# A nanobody against a Pseudomonas GGDEF domain

The target was a GGDEF domain-containing protein from Pseudomonas sp. KB-10. Domains of this family are best known for making the bacterial second messenger cyclic di-GMP. The site was a largely hydrophobic patch formed by β-strands and a neighbouring helix, bordered by polar side chains and exposed backbone. The binder was a nanobody of 114 residues.

Target sequence: MPPIRAPLSIAMLDLDHFKQINDSHGHLVGDAVLRHCADHLQQRLRRNDSIGRYGGEEFLLILPGTDASGALELVDQLRQSLTQHPAQIDDKHIALSFSAGVYGSTSSVAEDITAMLLKADTALYRAKHAGRNTQVLATAD

Starting nanobody: QVQLQESGGGLVQAGGSLRLSCAASGSSISDYLVGWYRQAPGKQREFVAISLGKSIIYAGSVKGRFTISRDNAKNTVYLQMNSLEPEDTAVYYCNVYESGQPYWGQGTQVTVSA

Residues are numbered sequentially along each chain, without an antibody numbering scheme. All structures and binding effects were computed, and experiments might show something different.

In the starting model, the nanobody's CDR2 loop lay across the strands. Its Leu52 rested against target Ile51, Gly52, Leu60 and Ile62, its Ser55 hydrogen-bonded to target Ser50, and its Ile57 met target Leu8. In CDR1, Asp31 and Tyr32 lay against target Arg53, while Leu33 reached target Leu60 and Leu117. CDR3 engaged target Tyr54 through Tyr97 and the backbone of Ser99 and Gly100. The framework residues Phe47 and Ile50 touched Ile113 in the target's helix.

Each mutant was made from the working design, the best sequence up to that point, and was compared with it.

## The hydrophobic patch and its rim

The first mutant carried L52S in CDR2. According to the prediction, it bound the target far worse than the working design. Leucine had spanned a nonpolar surface made of target Ile51, Gly52, Leu60 and Ile62, whereas the serine mutant could not be placed reliably on the target. A short, polar side chain probably left too much of that surface uncovered. Leucine was retained.

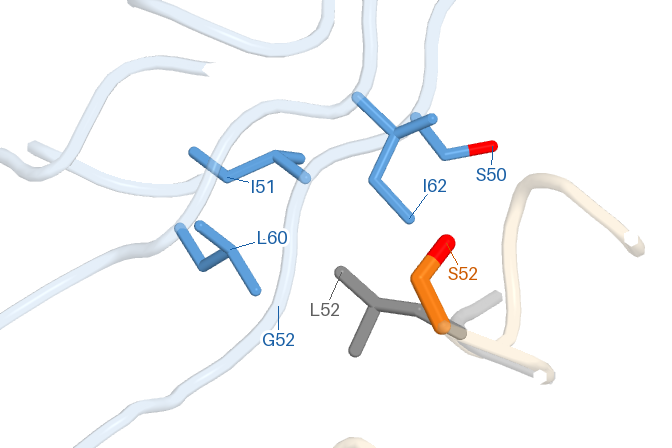
L52S, overlaid on the earlier design's pose, with the old side chain in gray, the new one in orange, and target Ser50, Ile51, Gly52, Leu60 and Ile62 in blue. The close-ups each come from a single predicted structure, whose polar contacts are dashed; the text follows the consensus of the predictions, so the two can differ.

After E98M in CDR3, predicted affinity for the target improved. Glutamate had only grazed target Tyr54, and methionine did the same, so the contacts did not explain the gain. One possibility is that a neutral side chain was easier to accommodate at the rim, where a charge can lose some of its surrounding water. This mutant became the working design.

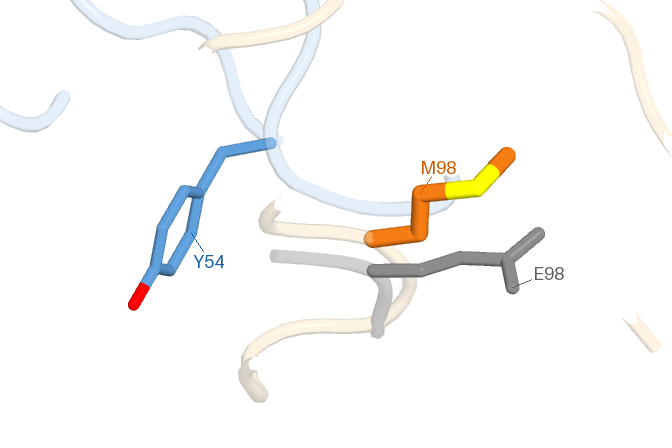
E98M beside target Tyr54.

## CDR2 around target Ser50

For S55Q in CDR2, the computed verdict was that binding went sharply down. Binder Ser55 had hydrogen-bonded to target Ser50 and to the backbone of target Asn48, while touching target Ile62. Glutamine lay against target Ile62 and Pro64 but made none of those bonds, and neighbouring binder Lys54 lost its backbone bond to target Ser50 as well. The longer side chain seems to have carried its polar group past the partners that a short hydroxyl could reach. The replacement was dropped.

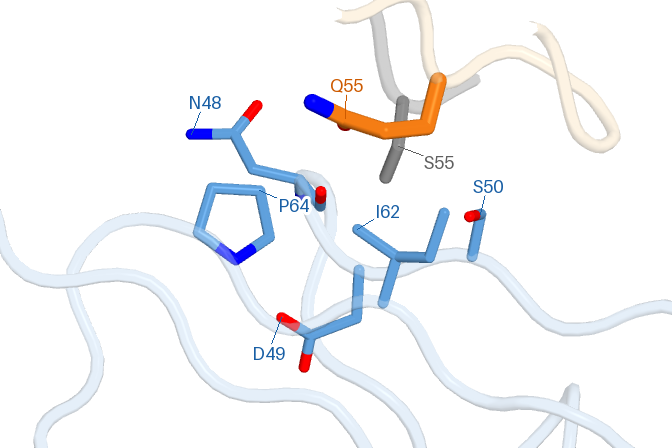
S55Q with target Asn48, Ser50, Ile62 and Pro64.

Incorporating K54R, also in CDR2, left the expected affinity about the same. Arginine preserved the bond from the binder's backbone to target Ser50 but lost the one lysine had made to the backbone of target Arg47. That bond may have contributed little, as is common where water competes for the same groups. The working design kept its lysine.

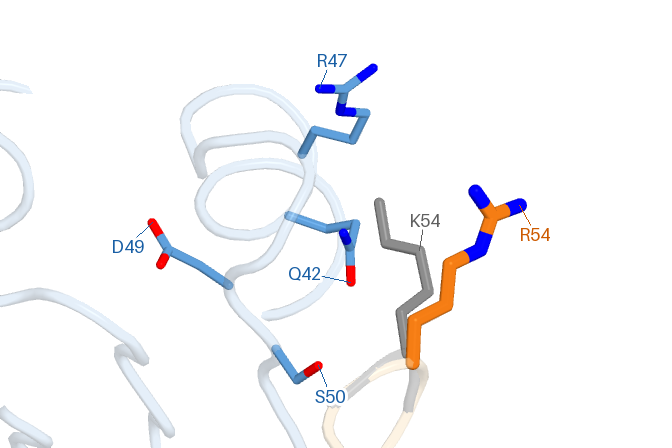
K54R with target Gln42, Arg47, Asp49 and Ser50.

In the L52F mutant, modelled recognition of the target was far poorer than in the working design. Phenylalanine still reached target Gly52, Leu60 and Ile62, but it gave up the contact with target Ile51 and a backbone hydrogen bond that leucine had been making to target Ser50. Binder Asp31 also lost its hold on target Arg53, and binder Lys54 its bond to target Arg47. These wider losses suggested that the ring could be housed only by shifting the surrounding loops, and it was not adopted.

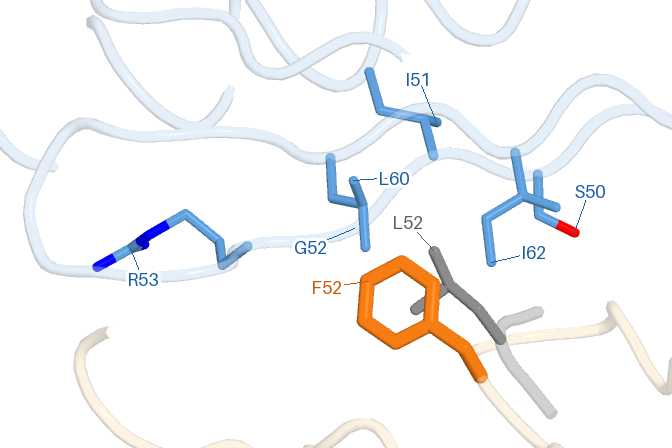
L52F with target Ser50, Ile51, Gly52, Arg53, Leu60 and Ile62.

L52Y was predicted to weaken binding greatly. Leucine's fit against the target's strands gave way to a complex with no dependable arrangement. Tyrosine presumably shared phenylalanine's problem of bulk and added a hydroxyl that a mostly nonpolar surface could not easily satisfy. The working design was unchanged.

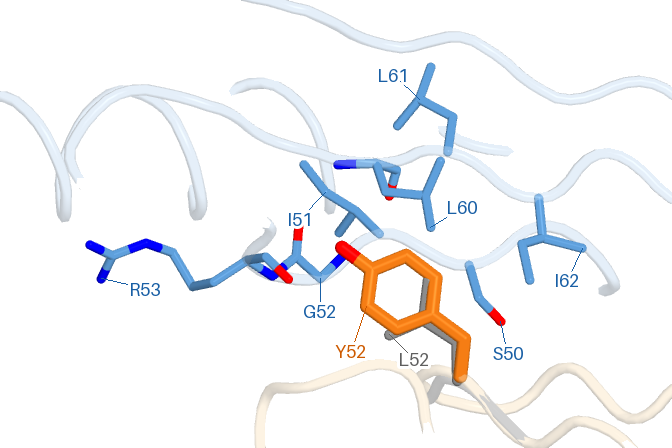
L52Y, overlaid on the earlier design's pose, with target Ile51, Gly52, Leu60, Leu61 and Ile62.

The L52I mutant, according to the prediction, bound far worse than the working design and was set aside. Its position on the target was uncertain, so none of leucine's contacts could be confirmed. Isoleucine matches leucine in size and is similarly hydrophobic, but it branches one carbon closer to the backbone. The position therefore appeared to be sensitive to shape as well as to nonpolar character.

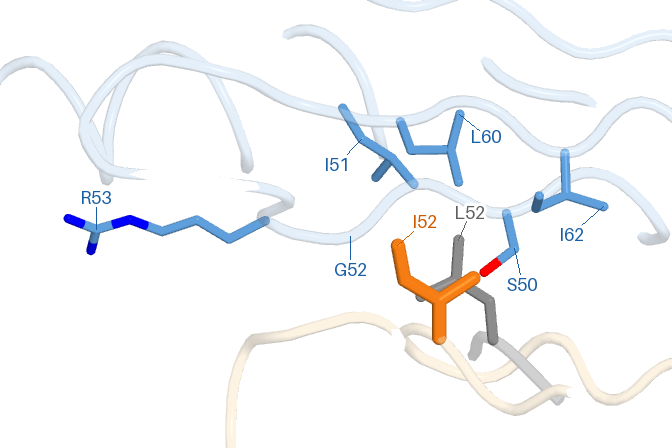
L52I with target Ser50, Ile51, Gly52, Leu60 and Ile62.

After the paired CDR2 replacements I50Y and L52K, computed affinity was greatly reduced. Binder Ile50 had touched target Ile113 and binder Leu52 had covered the strands, but the mutant gave no trustworthy binding geometry. Burying a lysine charge among nonpolar residues was a likely cost, although the tyrosine's share could not be separated from it. Neither replacement was kept.

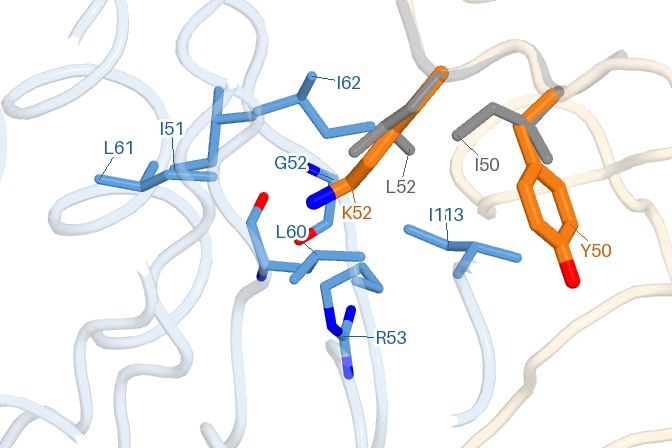
I50Y and L52K, overlaid on the earlier design's pose, with target Ile51, Leu60, Ile62 and Ile113.

For G53L in CDR2, the prediction was that binding fell steeply. Glycine had scarcely reached target Ser50, and leucine made only glancing contact with target Gln42, Ser50 and Ile51. The replacement apparently put hydrophobic bulk beside a fairly polar strand edge without finding a surface to settle on. It was not carried forward.

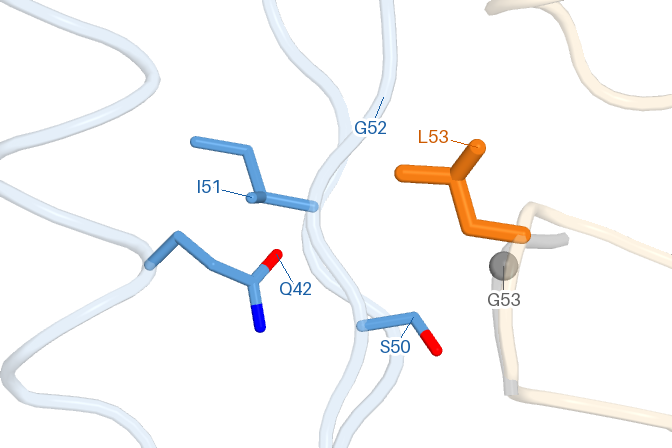
G53L with target Gln42, Ser50, Ile51 and Gly52.

## From the CDR3 rim to the strands

Incorporating M98R and P102Q together in CDR3 greatly reduced the predicted affinity. Arginine brushed target Tyr54 just as methionine had, and glutamine lightly touched target Thr114, where proline had made no lasting contact. Such small differences did not account for the loss. A charge at position 98 or a less constrained loop might have contributed, but this mutant alone could not distinguish them. Both replacements were discarded.

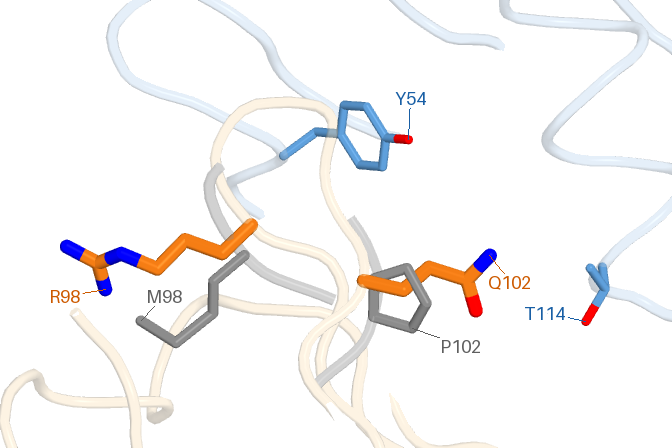
M98R and P102Q with target Tyr54 and Thr114.

In the CDR2 mutant L52P, recognition of the target was computed to be far poorer than in the working design. No reliable complex emerged to compare with leucine's packing and its backbone bond to target Ser50. Proline has little reach, restricts the backbone and lacks an amide hydrogen, so it may have both uncovered the patch and distorted the loop. Leucine stayed.

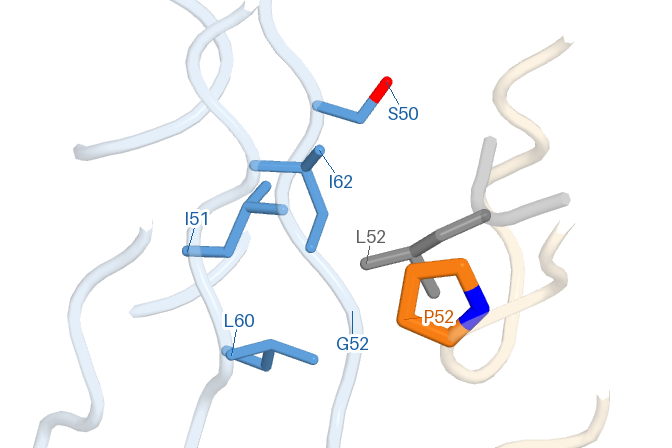
L52P with target Ser50, Ile51, Gly52, Leu60 and Ile62.

## CDR1 beside target Arg53 and Leu60

Y32W in CDR1 greatly weakened the modelled binding. Tyrosine had leaned on target Arg53, and tryptophan kept that contact while also reaching target Tyr54. Elsewhere, binder Phe47 gained contact with target Ala110 and Ile113, but binder Asp31 stopped packing against target Arg53 and binder Tyr97 lost a hydrogen bond to target Thr114. The larger ring may have tilted the nanobody into a less favourable seat, which the added contacts did not offset. Tyrosine was retained.

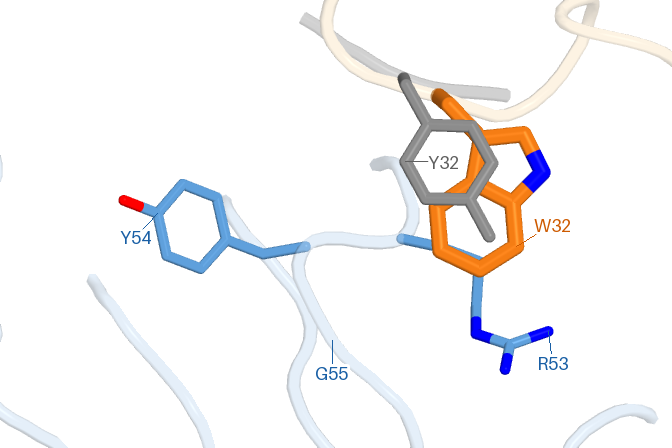
Y32W with target Arg53, Tyr54 and Gly55.

With L33K, the adjacent CDR1 replacement, the nanobody was predicted to bind far worse than the working design. Leucine had rested on target Leu60, whereas the lysine mutant had no well-defined placement. This position faced the hydrophobic patch, where an ammonium group would probably have shed water without finding a compensating charge. The replacement was rejected.

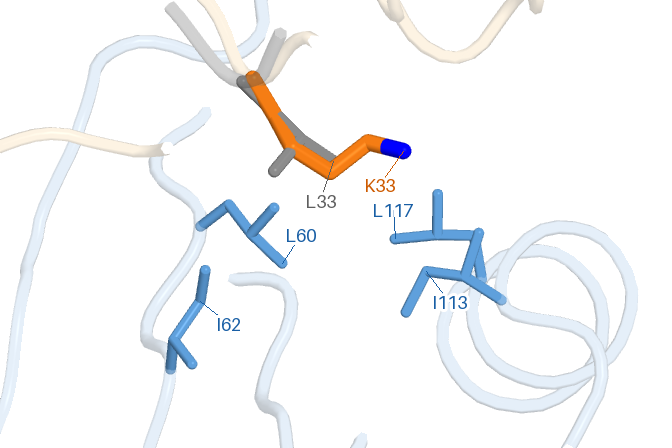
L33K with target Leu60, Ile62, Ile113 and Leu117.

After L33N in CDR1 and G100I in CDR3 were made together, expected affinity was much lower. Binder Leu33 had touched target Leu60 and binder Gly100 had bonded backbone to backbone with target Tyr54, but the mutant complex was too uncertain to show what replaced them. A penalty for polarity at position 33 would agree with the lysine result, although the isoleucine could also have been responsible. The working design took neither change.

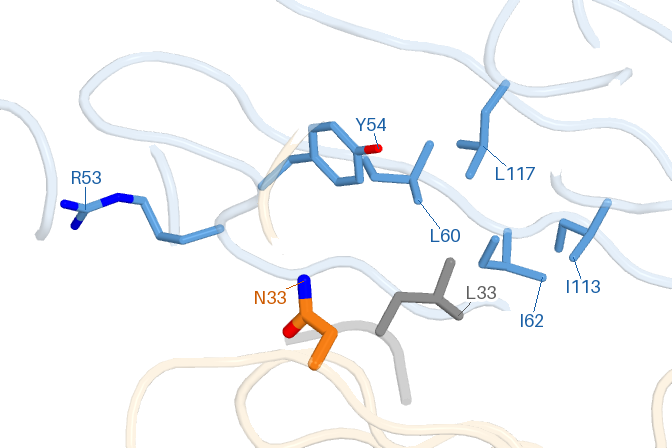
L33N with target Arg53, Tyr54, Leu60, Ile62, Ile113 and Leu117.

For D31E in CDR1 combined with L52F in CDR2, the computed verdict was a large drop in binding. Aspartate had packed against target Arg53 and shared a backbone hydrogen bond with it, while glutamate hardly touched it. Phenylalanine reached the same nonpolar residues as leucine but lacked the backbone bond to target Ser50. Binder Leu33 also parted from target Leu60, and binder Ser55 from target Asn48. Because L52F alone had already been very costly, the result showed only that D31E did not rescue it. The pair was dropped.

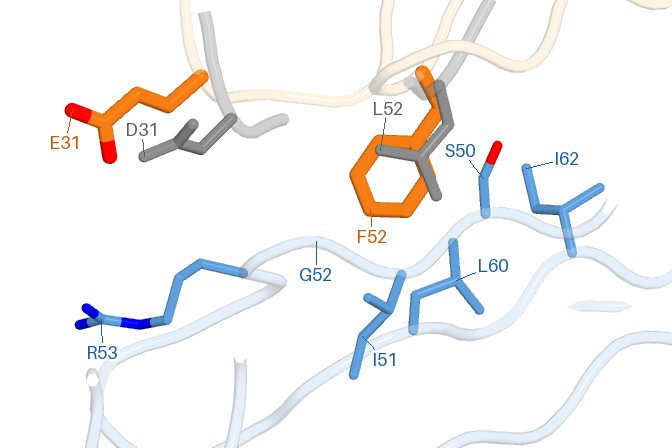
D31E and L52F with target Ser50, Ile51, Arg53, Leu60 and Ile62.

## CDR3 and CDR2 at the edges of the site

Incorporating P102Q alone in CDR3 reduced the predicted affinity, and it was not kept. Proline had no consistent partner on the target, glutamine skimmed target Thr114, and binder Phe47 gained contact with target Ile113. None of this explained a loss, so proline may have served by shaping the loop. The drop was smaller than when M98R accompanied it, which suggested that arginine at position 98 had carried a cost of its own.

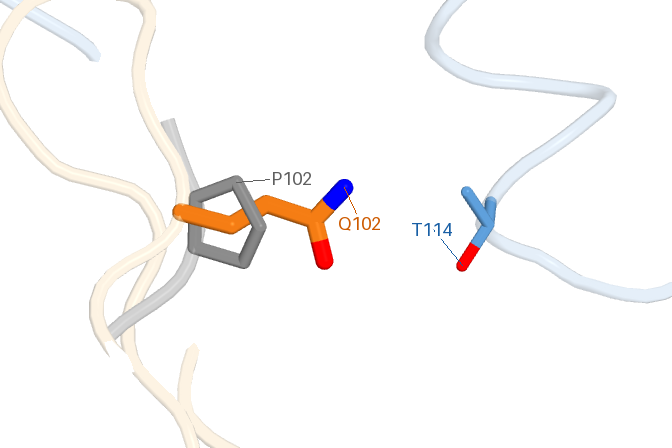
P102Q beside target Thr114.

In the CDR3 mutant G100R, predicted recognition of the target was improved over the working design. Arginine preserved glycine's backbone hydrogen bond with target Tyr54. Its side chain also lay against target Tyr54 and Glu58 and formed salt bridges with target Glu58, on a strand, and Asp121, on a helix. Binder Phe47 picked up contact with target Ile113 too. The gain probably came from a long, positive side chain reaching acidic residues without disturbing the backbone pairing. This mutant, which also carried E98M, became the working design.

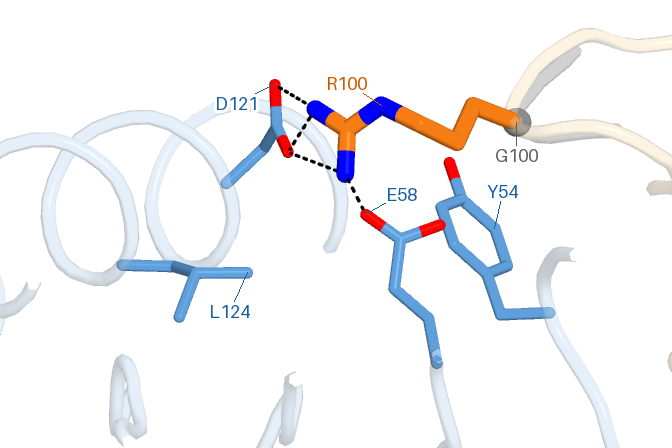
G100R with target Tyr54, Glu58, Asp121 and Leu124.

G53D and S55T, made together in CDR2, improved the computed binding. Where glycine had only brushed target Ser50, aspartate packed against it and hydrogen-bonded to the backbone of target Ile51. Threonine kept serine's bonds to target Ser50 and its contact with target Ile62. Between them, binder Lys54 gained contact with target Asn48 and a bond to the backbone of target Asp49, while binder Phe47 lost touch with target Ile113. Aspartate plausibly offered the strand edge a polar partner that leucine could not, and threonine kept the short hydroxyl that glutamine lacked. Neither was tested alone, so the credit belonged to the pair, and both were carried forward.

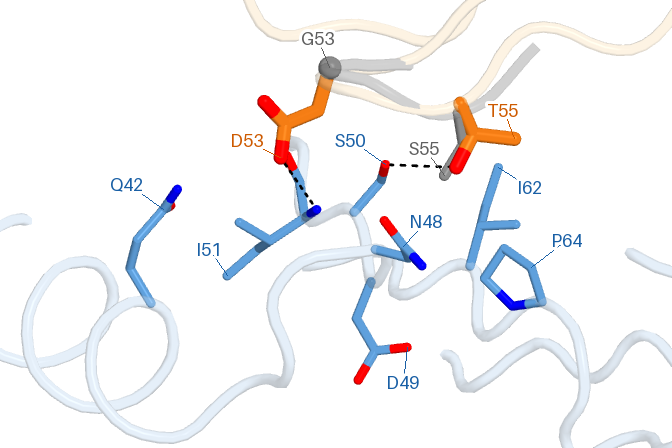
G53D and S55T with target Asn48, Asp49, Ser50, Ile51 and Ile62.

## The interface as a whole

The best design overall carried G53D, S55T, E98M and G100R. It was predicted to bind far better than the starting nanobody, and its interface was modelled with confidence.

Final nanobody: QVQLQESGGGLVQAGGSLRLSCAASGSSISDYLVGWYRQAPGKQREFVAISLDKTIIYAGSVKGRFTISRDNAKNTVYLQMNSLEPEDTAVYYCNVYMSRQPYWGQGTQVTVSA

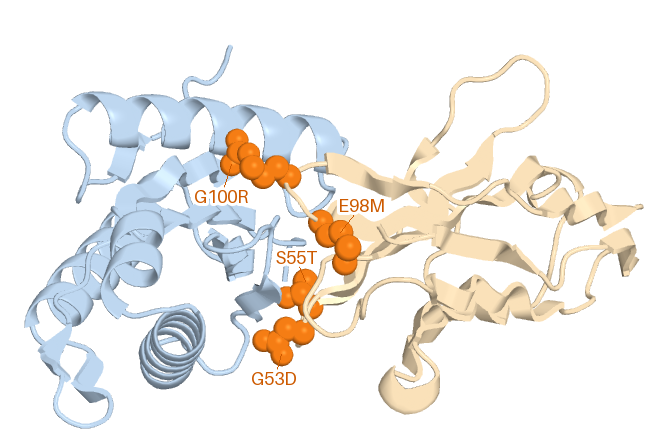
The whole final complex, with the target in pale blue, the binder in pale orange, and the side chains changed by G53D, S55T, E98M and G100R as orange spheres.

The predictions favoured a closely fitted aliphatic centre. Binder Leu52, over target Ile51, Gly52, Leu60 and Ile62, tolerated none of the replacements tried, whether small, aromatic, cyclic or differently branched. Binder Leu33 on target Leu60 was likewise best left nonpolar. Beside this centre, binder Asp31 and Tyr32 held target Arg53, with tyrosine preferred to the larger tryptophan. Binder Ile50 and Tyr97 met the helix, although neither was varied on its own.

Around the centre, the predictions favoured side chains matched to the local polar groups. Near target Ser50, that meant a short hydroxyl side chain at binder position 55, with Asp53 and Thr55 the best combination found, and either lysine or arginine at position 54. In CDR3 it meant arginine at position 100, facing target Glu58 and Asp121. Neutral methionine at position 98 and proline at position 102 were also preferred, despite making little contact.

The changes to avoid, on these predictions, were charge or polarity over the hydrophobic patch, any reshaping of Leu52, hydrophobic bulk at position 53, and larger side chains that won new contacts at the expense of the surrounding hydrogen bonds.